Client: The target is the transcriptional regulator MraZ from a Gammaproteobacteria bacterium: MFQGVTHLTLDDKGRFAMPSRFRDEILASCDGLLTLTVDPDQCMLIYPRPVWEPIREHLMSATNMDPYVRRLQRTVGGYAEDCDMSRQGRISIPPSIRKQVGLDREVTMVGQGKKFEMWDTNLWDKKCDEWAKEDAFSGTGGEALAAFSL

The starting minibinder is: SGEALLRVMKESKRPVLRIMYEIISSLDPENSRRLARELDRIAISSKNLEEFLFRAYGVFLKWHIRGIISEEDFRRFKEEFEKAIEELRRR

Here is the predicted structure of the unmutated complex.
């Protein structure tokens, strides 16, 4: 169970050290085997490989090709790369993913239960501000759903 | 509001809508509210149940990708989704 927000620094080659508190669990549960990809919200996703495999199957097996699902296939599926954590806890981020999500030097890693997200820290701070403003939402979707779901 | 949307799903005769409610209600309050908000927006912009369900599938898959909806819950939803689409298309 991965939890918490951690600030990290990438080196000149896009590598980082997995915090030691997560390292043992990653080695024990998946032998350091990870898959990295991108999320539509411009962050990197870090999965233990056994966690990624069912997601990949759902992406690849989708035959109801809603445009949004096709976008997920092209991005989340298309950028996915197997990237193993070293014994020292080091992970190298593929340049394609780093460029796509805008990871530079200062990054924020967020534990999300069975996986992590990694954000450029400046972008993370902006997103947190945007999410706080979204709390004032109200809508009428219940009426629409009731009308066409009879 | 998201509460009205959730009530419609909870009380629906359609299993696919009830399973969506169960999954949303099982999340922590912040994620439950955010997911309900996304579904509220797609309900407003959808012309019928079939269009709503296709868009909802993409939303649920995204939240599964993000690790918020479990693999078990996503499979439960996917099964009911497929049944619902098949049923709607027979008519």

Consultant: Every structure and outcome here comes from comparing computed models, not from measurement.

Client: Could changing the binder's L to F at position 49 weaken the interaction?

Consultant: Unlikely; predicted binding stays similar. In the binder's fourth helix, L49 already rests against target F148 and S149. The ring also reaches L145, but small contacts elsewhere disappear. The starting design remains the incumbent.

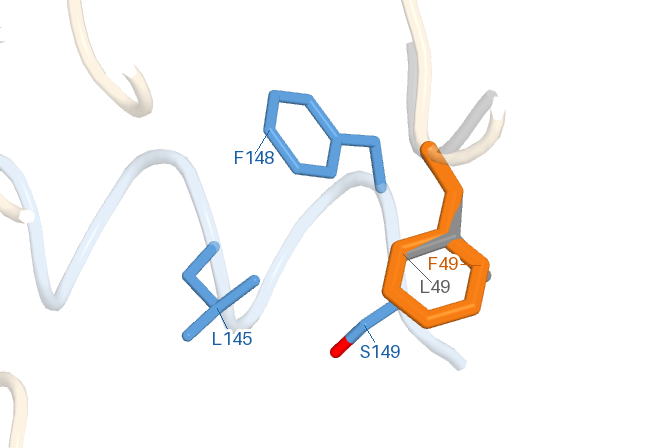
L to F at position 49 beside target L145, F148 and S149, with the old side chain gray, the new one orange and target residues blue. In every panel, a dashed line is a polar contact in that particular model; a bond that most other predictions lack is treated as absent in the text.

Client: Would a variant with R to L at position 14, F to H at position 54 and L to F at position 61 be preferred?

Consultant: No, the incumbent is predicted to bind better, and stays. Its loop residue R14 hydrogen-bonds to the backbone of target S149 and L150, which a leucine side chain cannot do. Its fourth-helix F54 and L61 touch target N64 and L72, respectively. The variant has no reliable modelled placement, so no single edit can be blamed.

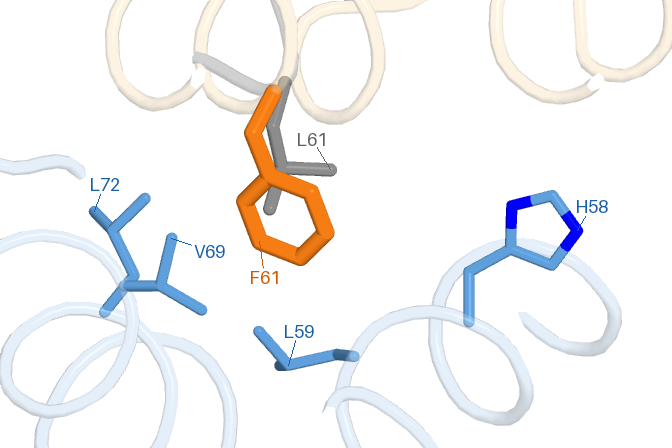
L to F at position 61, with target H58, L59, V69 and L72.

Client: Would S to E at position 46 hurt how the binder sticks?

Consultant: No, the models show no real effect. The loop serine lies against target F148, while glutamate only grazes that ring, an unlikely partner for an acid. We keep serine.

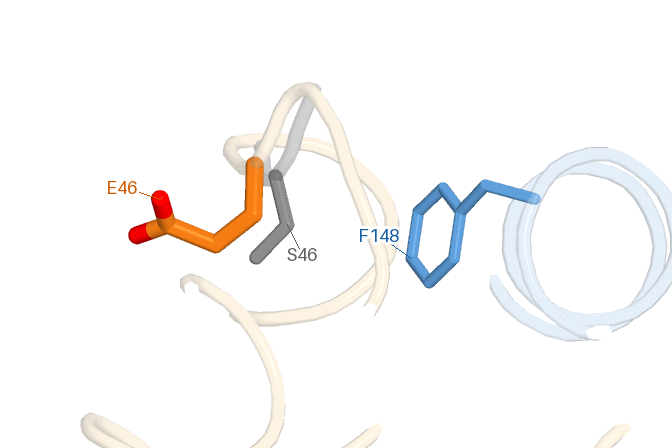
S to E at position 46, near target F148.

Client: Tell me whether R to Y at position 33 affects binding.

Consultant: It doesn't appear to in the predictions. R33, in the third helix, has no lasting target contact. Tyrosine hydrogen-bonds to the backbone of target D135 and leans on F137, yet brings no net gain, which the contacts don't explain. The incumbent stands.

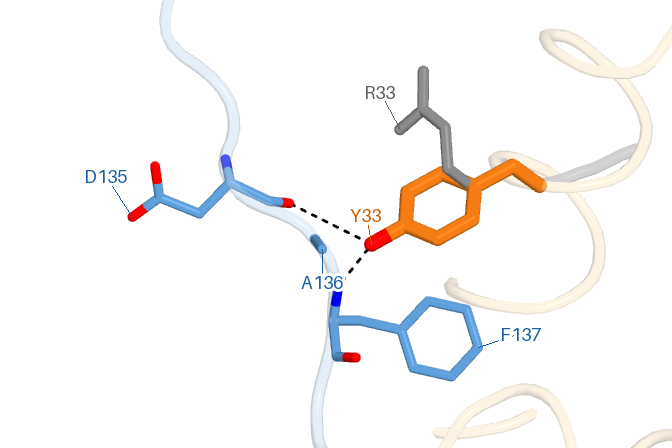
R to Y at position 33, with target D135, A136 and F137.

Client: If we swap A to L at position 36, does the binder hold on any differently?

Consultant: Yes, it is predicted to hold on better. This third-helix alanine makes no consistent contact, whereas leucine reaches target F137, probably covering more of its hydrophobic ring. Neighbouring binder R37 also gains a hydrogen bond to the backbone of target D135. This variant becomes the incumbent.

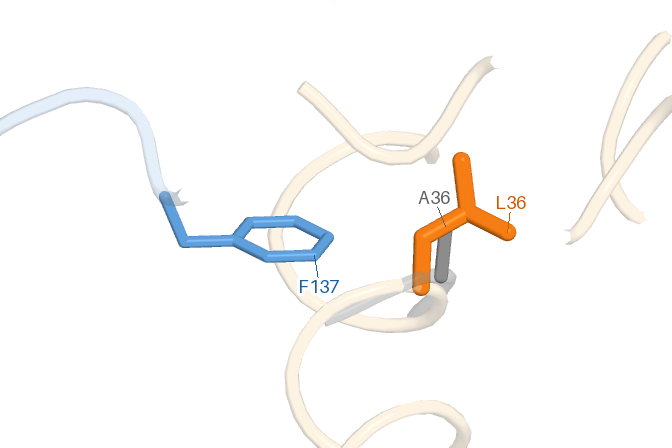
A to L at position 36, beside target F137.

Client: Could L to V at position 36, Y to R at position 57 and L to W at position 61 together weaken the interaction?

Consultant: Yes, the predicted weakening is large, so all are dropped. In the incumbent, L36 meets target F137, Y57 brushes H58 and V69, and L61 meets L72. The variant's position on the target is too uncertain to read contacts from. Both variants with a ring at 61 fare poorly, hinting at limited room, but neither isolates that edit.

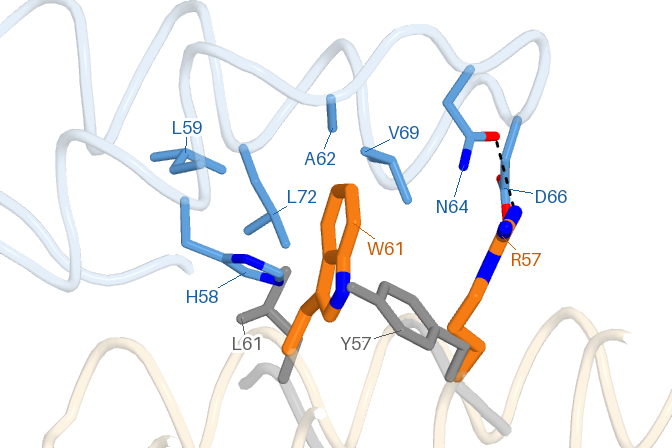
L to W at position 61 and Y to R at position 57, with target H58, L59, A62, N64, D66, V69 and L72.

Client: Would K to E at position 62 be preferred over the incumbent?

Consultant: No, the incumbent has the better predicted binding. Both side chains, on the fourth helix, hydrogen-bond to target Y68 and touch L72. Glutamate, however, brings negative charge close to target D39 and D41, so repulsion is the likely cause. Binder R34 also loses its contact with target W131 and its salt bridge to E134. Lysine stays.

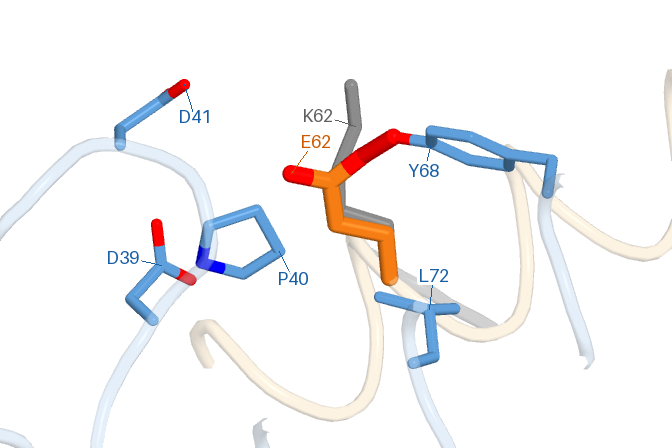
K to E at position 62, with target D39, P40, D41, Y68 and L72.

Client: Would F to Y at position 54 hurt the binder's grip?

Consultant: No, likely no real effect. Phenylalanine skims target N64 and D66, while tyrosine settles against M65. That looks like an even trade, and the incumbent is unchanged.

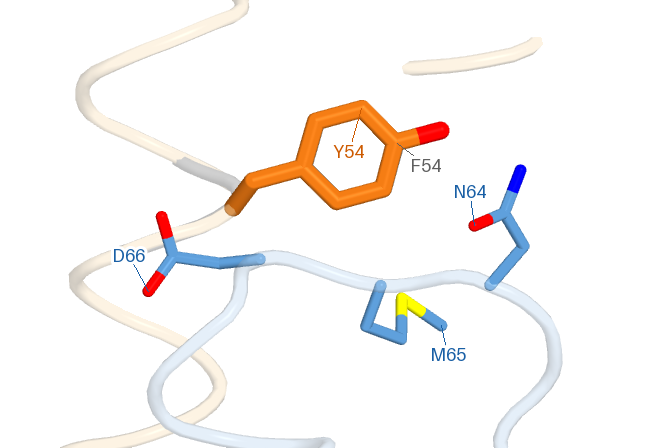
F to Y at position 54, near target N64, M65 and D66.

Client: Tell me whether G to L at position 67 affects binding.

Consultant: It seems to: predicted binding improves. This glycine, in the loop after the fourth helix, scarcely meets target K115. Leucine nestles among target Y47, I55, K114 and K115, plausibly filling a space lined by hydrophobic groups and lysine's carbon chains. Binder K62 gains contact with target P40, although R37 loses its bond to D135. We carry leucine forward.

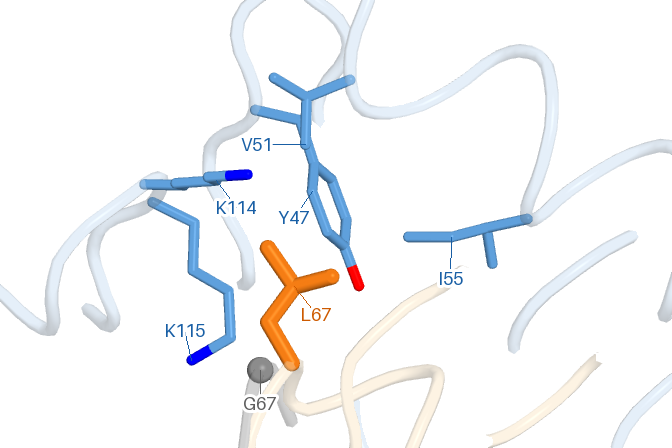
G to L at position 67, among target Y47, V51, I55, K114 and K115.

Client: If we swap H to Y at position 64, does the hold change?

Consultant: Yes, the modelled hold is stronger. Histidine, on the fourth helix, rests on target I55. Tyrosine keeps that contact, adds H58 and hydrogen-bonds to the I55 backbone, so its longer reach and hydroxyl probably both help. Binder R37 regains its bond to target D135. This is the new incumbent.

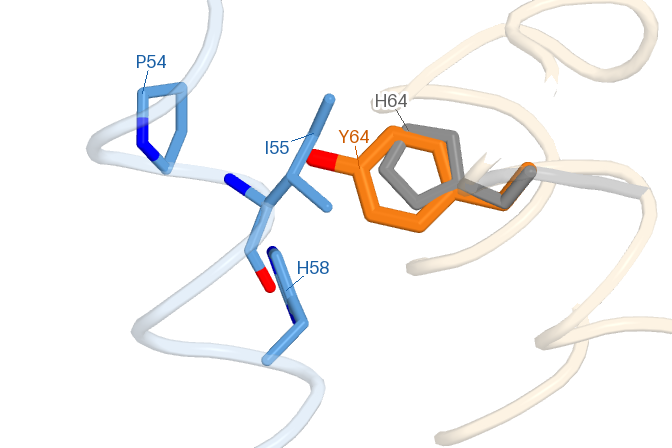
H to Y at position 64, with target P54, I55 and H58.

Client: Could F to W at position 52 weaken the interaction?

Consultant: Unlikely; it should stay similar. Either ring, on the fourth helix, meets target L145 and F148. Binder L61 gains target V69 while binder L17 loses L145, so extra bulk seems merely to redistribute contacts. We keep phenylalanine.

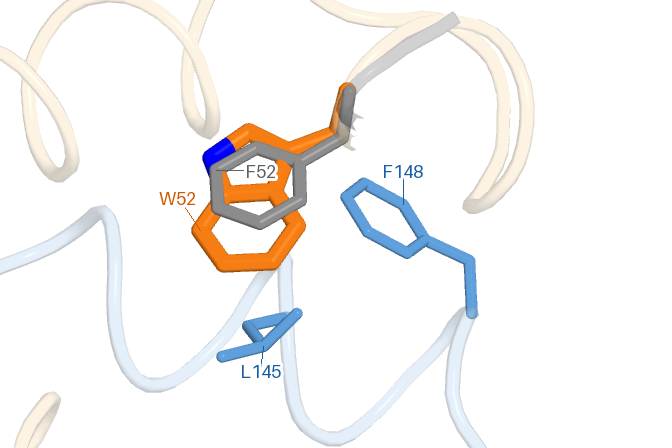
F to W at position 52, beside target L145 and F148.

Client: Would L to Y at position 67 be preferred?

Consultant: No, the incumbent is expected to bind better. Tyrosine retains target I55, K114 and K115 but exchanges Y47 for V51. A flat ring may fit this space less well than branched leucine, which stays.

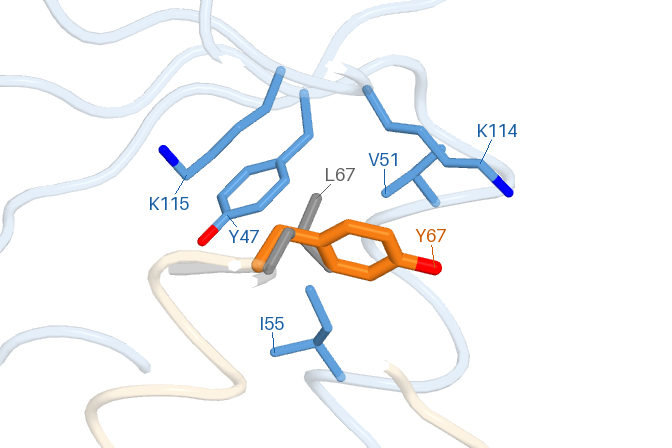
L to Y at position 67, among target Y47, V51, I55, K114 and K115.

Client: Would S to T at position 1 hurt?

Consultant: No, no real effect is predicted. Either terminal residue hydrogen-bonds to target G139 backbone to backbone, so the side chain probably matters little. Serine stays.

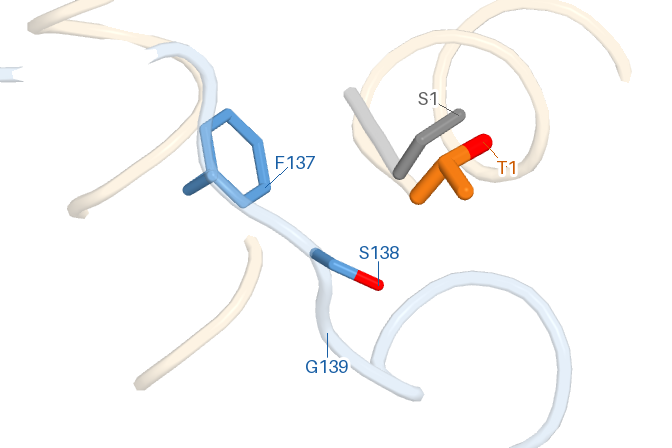
S to T at position 1, near target F137, S138 and G139.

Client: Tell me whether R to A at position 66 affects binding.

Consultant: It seems to: predicted binding weakens sharply. R66, ending the fourth helix, forms salt bridges with target D39 and D41, and its backbone hydrogen-bonds to K115. Alanine leaves only a faint touch on K115, and binder R34 and K62 lose contacts too. That charge pairing looks like an anchor, and we retain arginine.

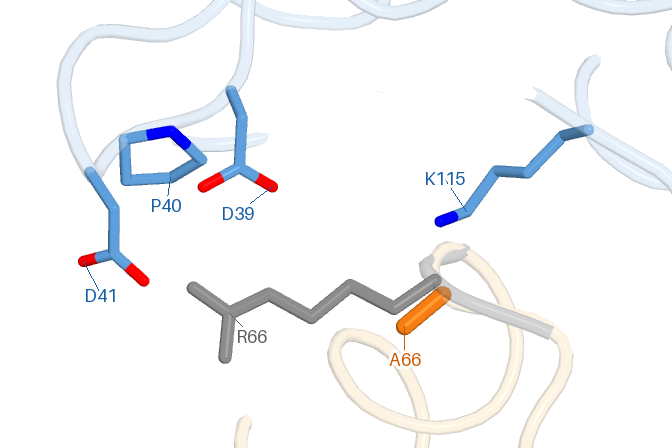
R to A at position 66, with target D39, P40, D41 and K115.

Client: If we swap A to V at position 43, F to N at position 54 and K to L at position 62, does the binder hold on differently?

Consultant: Yes, it is expected to hold on better. On the third helix, alanine touches only target G141, while valine adds A144, L145 and F148. Position 54 goes from leaning on target N64 to hydrogen-bonding with it through the binder's backbone. L62 gives up lysine's bond to target Y68 but lies against P40 and L72. Added hydrophobic contact may explain the gain, though no edit can be credited alone. All three enter the incumbent.

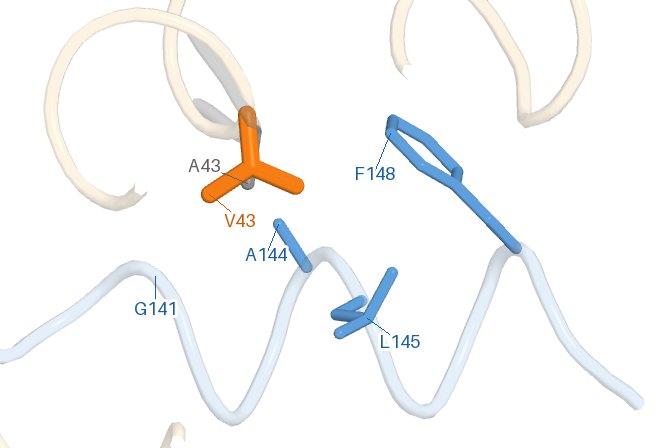
A to V at position 43, with target G141, A144, L145 and F148.

Client: Could L to K at position 67 weaken the interaction?

Consultant: Yes, it likely weakens it. Lysine touches target V51 and I55 but loses Y47, K114 and K115, perhaps repelled by those lysines. Binder R37 and Y64 also lose their hydrogen bonds to the target's backbone. Leucine stays.

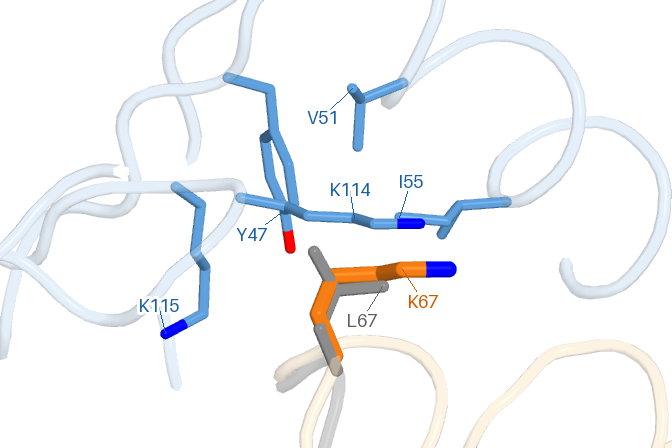
L to K at position 67, among target Y47, V51, I55, K114 and K115.

Client: Which design is best overall?

Consultant: The incumbent, predicted to bind far better than the start, with a confidently modelled interface. It carries the new L36, V43, N54, L62, Y64 and L67: SGEALLRVMKESKRPVLRIMYEIISSLDPENSRRLLRELDRIVISSKNLEEFLNRAYGVFLLWYIRLIISEEDFRRFKEEFEKAIEELRRR

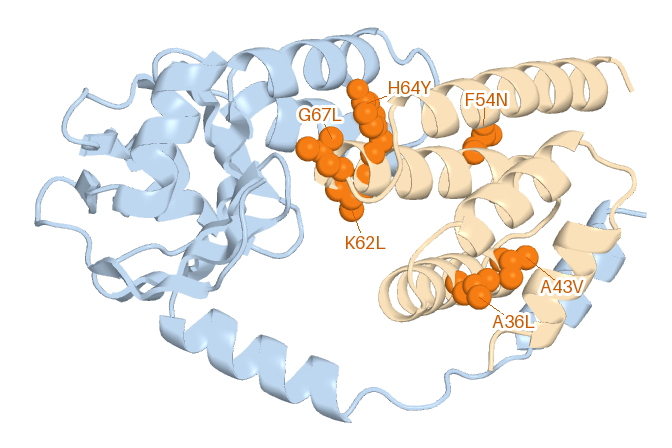
The final complex, with the target pale blue, the binder pale orange and side chains that differ from the start as orange spheres.

Client: What does this target want from a binder?

Consultant: The predictions favor arginine at binder position 66 against target D39 and D41, leucine at 67 beside Y47 and I55, tyrosine at 64 reaching the I55 backbone, and leucine at 36 on F137. They favor V43, N54 and L62 as a set. Hydrophobic binder residues, including L5, V8, M9, L17 and F52, cover target L145 in the best model, though larger rings at 49 or 52 add nothing.

The predictions argue against removing R66, putting an acid at 62, or using tyrosine or lysine at 67. Aromatic residues at 61 are suspect, but appear only alongside other edits.